Target, a PTS EIIA type-1 domain-containing protein from Mesoplasma: MMFIKQNRAIKIYAPADGSILDLSAISNSSIKEIIAKEGFVLQTLKHSFVSPISGKIVMILKTKRAYKIKTKAGIQMLLFLVLEDNHWKIDKFVSNTENGKKVKALRTLCDISLKKNKTDLKEEIDQIINVPILLTNVNEKTLKILKFGEVKKGDLVAILK

Starting binder, a 63-residue minibinder: SEEEREDKREEFRDIVEILRNEYGEIINNNLSPEERKKEKKKYKKLLKKEYKKFKKELEELEQ

Folding the sequences together gives this model.
């Protein structure tokens, strides 16, 4: 009996509303050189993020600023929250998951809790957040970014095949 | 301010932890001795680079 196996592409979704940028948008070249062979950046003003991929959580930083997700196929993805501006507006990073737990794409992964500033009650002071989505093991697959620029949370933005 | 400096220290610690985790994954593979040596050298160079950047950023915050 011949076994015919369809090799499904692994779908990667936008974790929040924002803009998809090339990896060159990352200012930290050390992370690019060690961690990612492929990836992209979501630049956003949002503070709540869904998982871009389904898998198992294999690392969460103590600070909750980074999440490493390993898919069933062995793909490893690092999601990192990077602030380019003043950190004093961030109260804490909140994880909605734990090490060893399964996560599904498009389910809430993490949130950023903001500090209230008594002298500045305007909630419209925007905090730019860069979210590198870094593929640290692609298992011989190729990343194809389907969409650069403006995206909404849950849009299909990349595939691995 | 001291809060800004502490935020920078925490950021640096996060970056180092990420680099260490990824390096650990790389060397946990079946590497030749030459590949292992190359990865270790690359990792040490990146740590040194991040430390220099961190020190510079702290100095800028001490005004």
């Amino acid at each position: 009996m011949m076994f015919i196996k369809q090799n499904r592409a692994i779908k990667i979704y936008a974790p929040a509303d924002g803009s998809i940028l090339d990896l060159s948008a990352i200012s930290n070249s050390s992370i690019k050189e060690i961690i990612a062979k492929e990836g992209f950046v979501l630049q956003t003003l949002k503070h709540s993020f869904v998982s871009p991929i389904s898998g198992k959580i294999v690392m969460i930083l103590k600070t909750k600023r980074a999440y490493k997700i390993k898919t069933k196929a062995g793909i490893q993805m690092l999601l990192f929250l990077v602030l380019e501006d003043n950190h004093w507006k961030i109260d804490k990073f909140v994880s909605n998951t734990e090490n060893g737990k399964k996560v599904k794409a498009l389910r809430t992964l993490c949130d950023i809790s903001l500090k209230k500033n008594k002298t500045d009650l305007k909630e419209e002071i925007d905090q730019i957040i860069n979210v590198p989505i870094l593929l640290t093991n692609v298992n011989e697959k190729t990343l194809k970014i389907l969409k650069f620029g403006e995206v909404k949370k849950g849009d299909l933005v990349a595939i691995l095949k | 301010s001291e809060e800004e400096r502490e935020d920078k220290r925490e950021e640096f610690r996060d970056i180092v932890e990420i680099l260490r985790n990824e390096y650990g994954e790389i060397i946990n593979n079946n590497l030749s001795p030459e590949e292992r040596k190359k990865e270790k050298k690359k990792y040490k160079k990146l740590l040194k680079k991040e430390y220099k950047k961190f020190k510079k950023e702290l100095e800028e915050l001490e005004q």

The site on the target combined a helical stretch (S29 to I35), strand residues including M59, K68 and F80, and a loop carrying L61, T63 and R65. The binder's first helix lay across all three, while its second met the target around S30 and I34. All structures and mutation effects described here were computed, and none was measured.

Round 1 paired D14N with E50M. Binder D14 had touched target L61, hydrogen-bonded to T63 and formed a salt bridge with R65, while binder E50 had hydrogen-bonded to target N28 and S30. Were the binder to take on both, the predicted result would be a loss of binding. In a shifted pose, N14 kept the hydrogen bond but lost the salt bridge, and M50 lay against target I34. The missing charge or methionine's bulk could have been responsible.

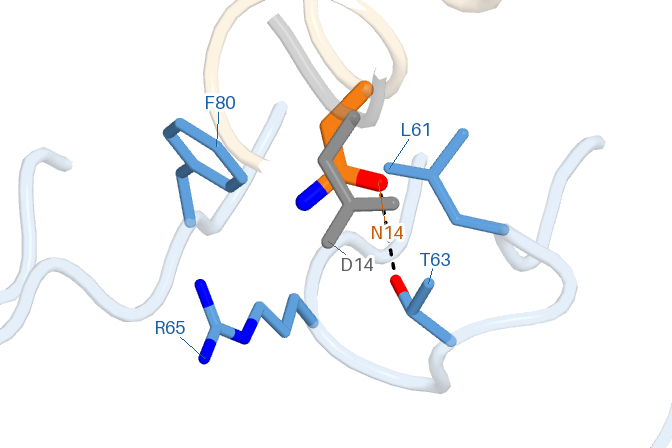
D14N beside target L61, T63, R65 and F80, with the old side chain in gray, the new one in orange and target residues in blue. The close-ups each come from a single predicted structure, whose polar contacts are dashed; the text counts only contacts that most of the models share.

Round 2 tried K49N in the second helix, where the lysine had hydrogen-bonded to target S29. So altered, the binder was predicted to bind as before. The shorter asparagine found no lasting partner, suggesting that this hydrogen bond was worth little.

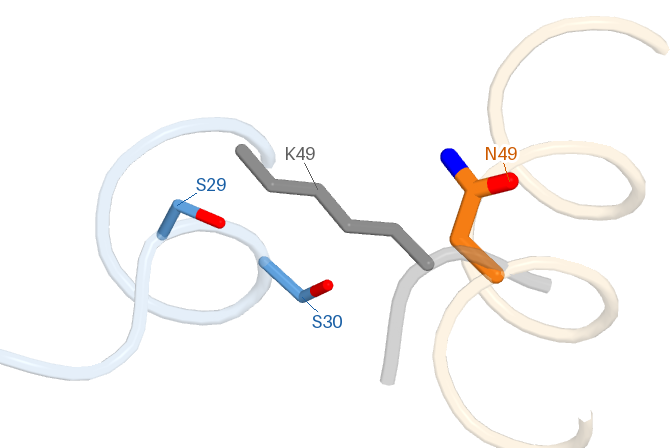
K49N with target S29 and S30.

Round 3 combined E17Q and I18P in the first helix. Both original residues had rested on target L61, and I18 also on F80. The variant was predicted to be a far weaker binder than the current lead, and it could not be placed reliably on the target. Proline lacks the backbone NH that a helix needs, making it the likelier cause, although it was not tested alone.

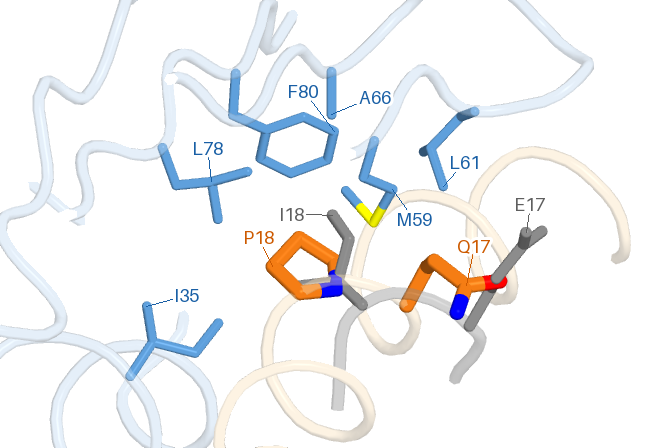
E17Q and I18P, laid onto the earlier design's pose, with target I35, M59, L61, A66, L78 and F80.

Round 4 made I18A, shortening that same side chain against target L61 and F80. Upon this mutation, the complex was expected to form about as readily. Alanine still reached F80, and binder K49 gained a salt bridge with target E33. The position apparently tolerated a small, helix-friendly residue.

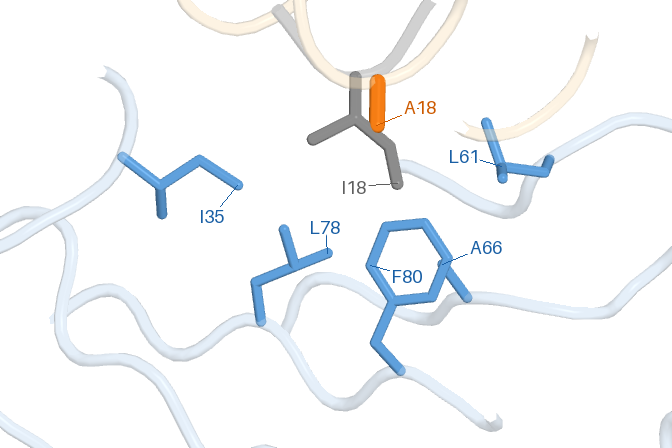
I18A with target I35, L61, A66, L78 and F80.

Round 5 introduced N21Q, at an asparagine that had touched target M59 and hydrogen-bonded to K68. The variant's affinity was estimated to be close to that of the current lead. Glutamine stayed on M59 without the hydrogen bond, while binder E25 formed a salt bridge with target K68, which may have compensated.

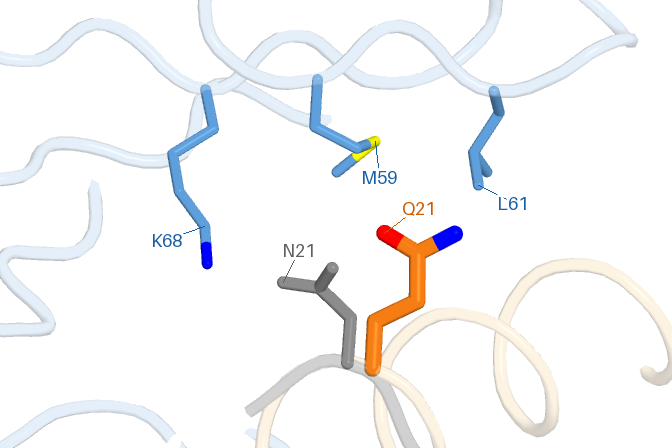
N21Q with target M59, L61 and K68.

Round 6 joined E17I to E25D. Binder E17 had leaned on target L61, and E25 had only grazed target K68 and Q76. The computed outcome was a complex of essentially unchanged stability. I17 remained on L61 and D25 paired with K68, but binder I15 and L19 left target I31, so gains and losses may have cancelled.

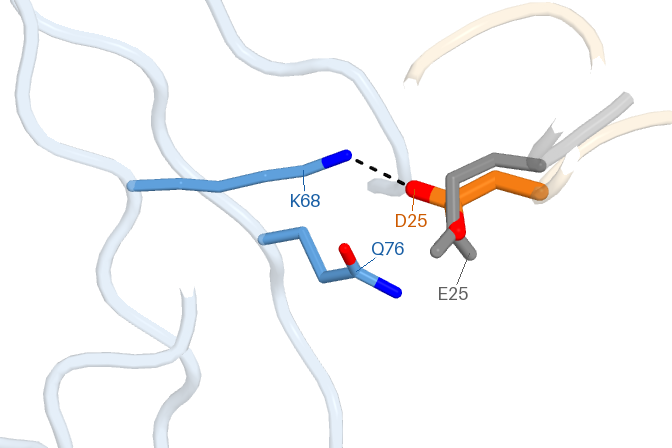
E25D with target K68 and Q76.

Round 7 tested E11L in the first helix, where the glutamate had made only glancing contact with target R65. With this mutation, the predicted result was an improvement in binding, and the variant became the current lead. Leucine settled against R65, and binder K49 formed a salt bridge with target E33. Arginine's side chain has a hydrocarbon stem, which probably suited leucine better than a loosely engaged carboxylate.

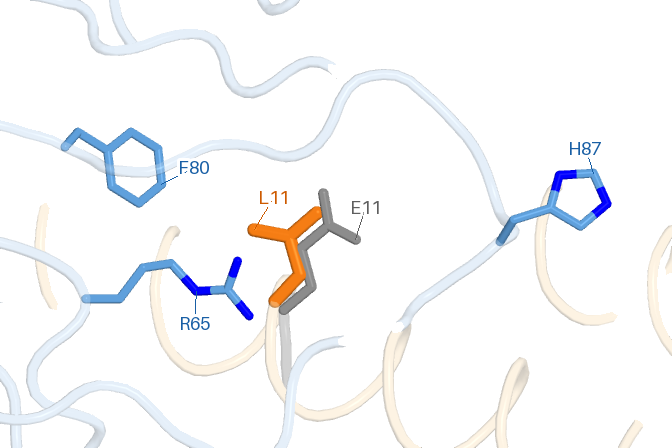
E11L with target R65, F80 and H87.

Round 8 made I18F, at an isoleucine now seated among target L61, A66 and F80. Carrying it, the binder was expected to bind less readily, so the current lead stayed. The ring touched target I35, L61 and L78 but left A66 and F80. Binder E10 also lost a salt bridge to target R65, and binder N21 its hydrogen bond to target K68. Since alanine had been tolerated, the ring was probably too bulky for this hollow.

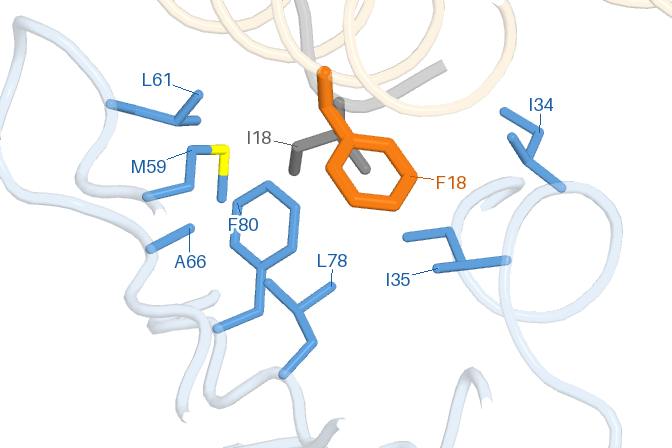
I18F with target I34, I35, M59, L61, A66, L78 and F80.

Round 9 combined K49N and K53Q. Binder K49 had bonded to target S29 and E33, while K53 had just brushed target S27 and N28. The variant was predicted to be no different from the current lead in binding. Neither replacement held a persistent contact, so both lysines seemed dispensable in this pose.

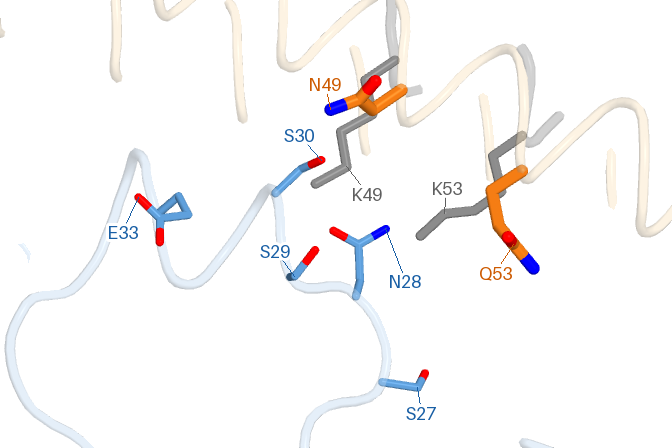
K49N and K53Q with target S27, N28, S29, S30 and E33.

Round 10 paired E10Q with K53Q. Binder E10 had touched target T63 and formed a salt bridge with R65, and K53 had been at the fringe of the site. Upon these mutations, the modelled complex formed about as readily. The pose moved, with Q10 staying on T63 and Q53 skimming target S29. The salt bridge was gone, apparently at little cost.

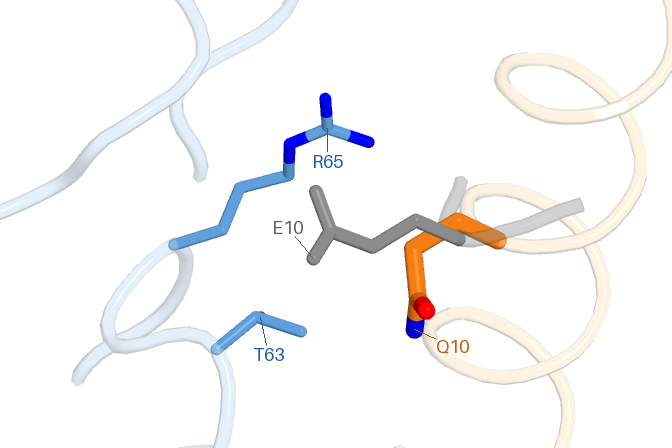
E10Q with target T63 and R65.

Round 11 combined E10Q with E50A. Binder E10 had the same contacts with target T63 and R65, and E50 had lain against target S30 and hydrogen-bonded to it. The variant's affinity was estimated to be far higher, and it became the current lead. Q10 kept T63, and A50 only lightly touched target S30 and I34. The binder shifted, moving L11 from target R65 onto F80 and bringing I15 against target S30 and I35. Removing a long, charged side chain at position 50 may have let these hydrophobic residues seat better. Round 10 pointed toward E50A as the cause, but it was never tried alone and may have needed E10Q.

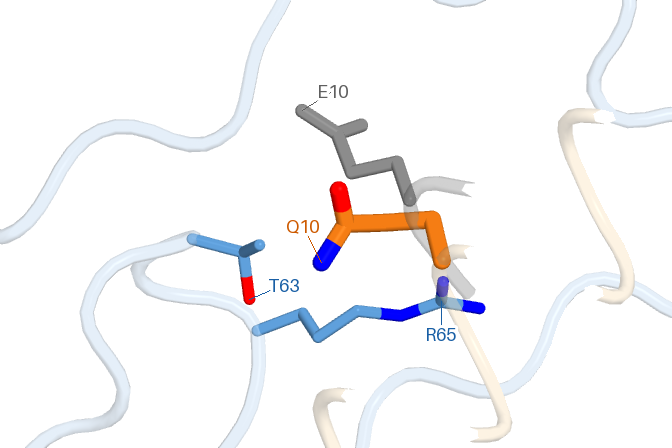
E10Q with target T63 and R65.

Round 12 tried E4D with L19F, both in the first helix. Binder E4 had rested on target W88, and L19 on target I34. The computed outcome was a greatly destabilized complex. D4 formed a salt bridge with target K89 and F19 stayed on I34, but binder I15 moved from target S30 and I35 to I34. The larger ring may have disturbed the neighboring packing, though the mutations were not separated.

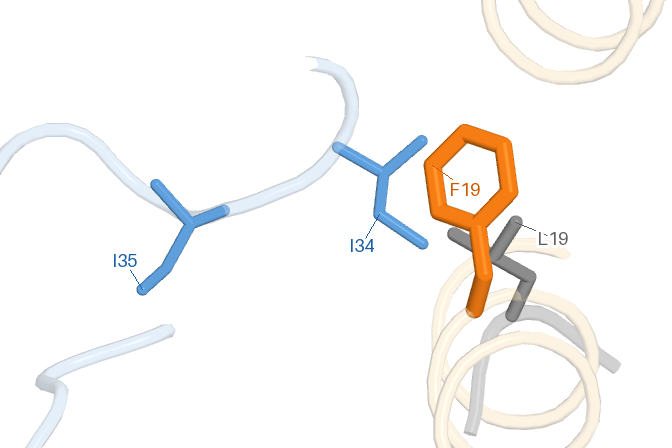
L19F with target I34 and I35.

Round 13 made D7V, where the aspartate had touched target H87. Were the binder to adopt it, the expected result would be no real change in binding. Valine touched the same histidine, suggesting that this contact did not depend on charge.

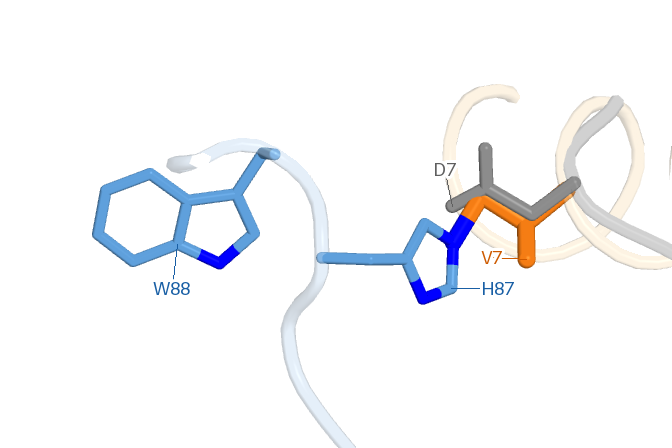
D7V with target H87 and W88.

Round 14 tested N21H at the asparagine contacting target M59 and K68. With histidine there, the binder was predicted to bind as before. H21 kept both partners and added a hydrogen bond to the backbone of target V58. The extra contact brought no evident gain, and the position seemed to accept various polar residues.

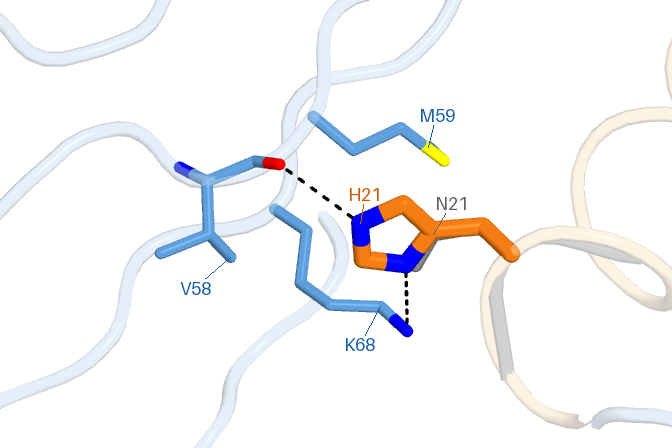
N21H with target V58, M59 and K68.

Round 15 introduced S1N at the binder's N-terminus, where serine had no regular contact with the target. The variant was predicted to bind about as well as the current lead. Asparagine likewise stayed clear of the target, which probably explained the result.

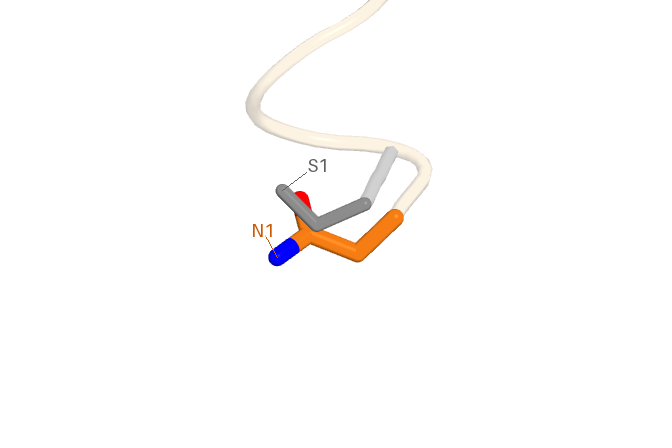
S1N, with no target residue close enough to be drawn.

Round 16 paired E17N with E57I. Binder E17 had rested on target L61 and hydrogen-bonded to the backbone of K62, while E57, in the second helix, had hydrogen-bonded to target N28. Upon these mutations, the modelled complex formed far less readily. Both hydrogen bonds vanished, the replacements hardly reached the target, and binder I15 left target S30 and I31. Either bond may have steadied the pose. E17I had been tolerated in round 6, but that was before the backbone bond appeared.

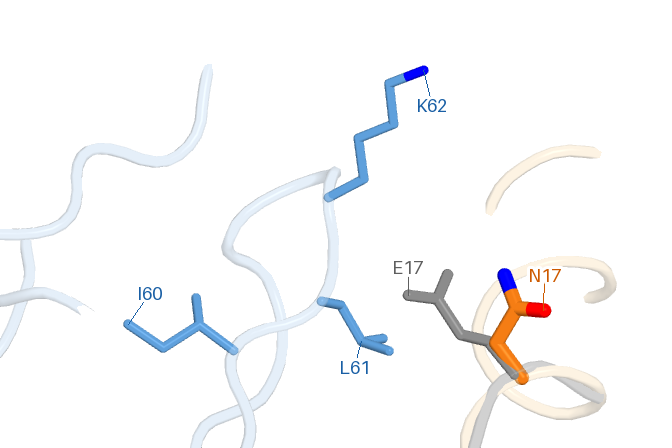
E17N with target I60, L61 and K62.

Round 17 combined K49N and A50S. Binder K49 now lay on target I34, with A50 just meeting target S30 and I34. The variant's affinity was estimated to be lower than that of the current lead. N49 touched target E33 instead, and S50 grazed S30 and E33. Binder K53 also left target I34, and binder E57 lost its bond to target N28. K49N had been harmless in the earlier pose, so either the lysine's stem had come to matter or serine's hydroxyl suited this spot poorly.

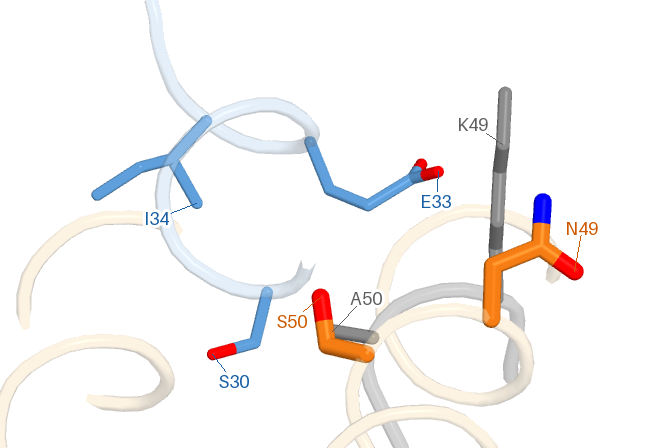
A50S and K49N with target S30, E33 and I34.

Round 18 made E4R, replacing the glutamate that lay on target W88. The computed outcome left the complex about as stable. Arginine only brushed target N86, so the W88 contact seemed expendable, which also made L19F the likelier cause in round 12.

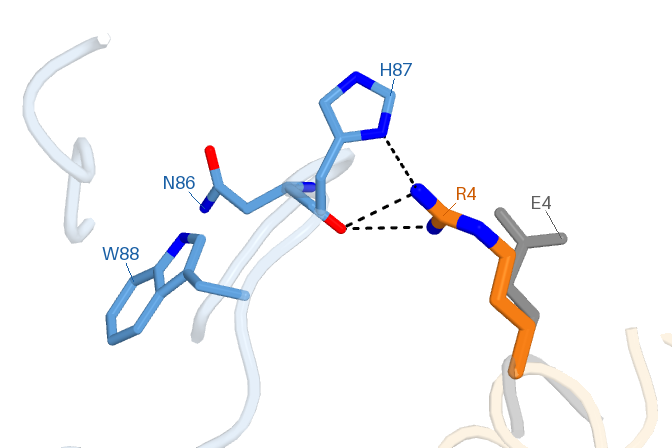
E4R with target N86, H87 and W88.

The best design overall came from round 11 and carried E10Q, E11L and E50A. It had a confidently modelled interface and was predicted to bind far better than the starting binder.

Final binder: SEEEREDKRQLFRDIVEILRNEYGEIINNNLSPEERKKEKKKYKKLLKKAYKKFKKELEELEQ

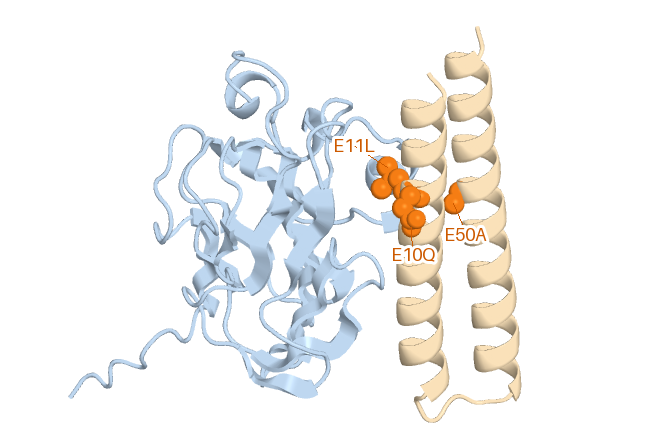
The final complex, with the target in pale blue, the binder in pale orange and the side chains that differ from the start as orange spheres.

For this target, the predictions favored an unbroken first helix with aliphatic side chains at binder positions 11, 15, 18 and 19, covering target I31, I34, I35, L61 and F80. Leucine at 11 was the clearest single gain. In the second helix, they favored a small alanine at 50, alongside Q10 in the first, with L46, K49 and K53 lying over target I34.

On evidence from paired mutations, the polar contacts to keep were binder D14 with target T63 and R65, binder E17 with the target K62 backbone, and binder E57 with target N28. Binder positions 1, 4, 7 and 21 tolerated substitution, and extra polar contacts at the edge brought little. The predictions argued against phenylalanine at 18 and, less directly, against proline at 18, phenylalanine at 19, and methionine or serine at 50.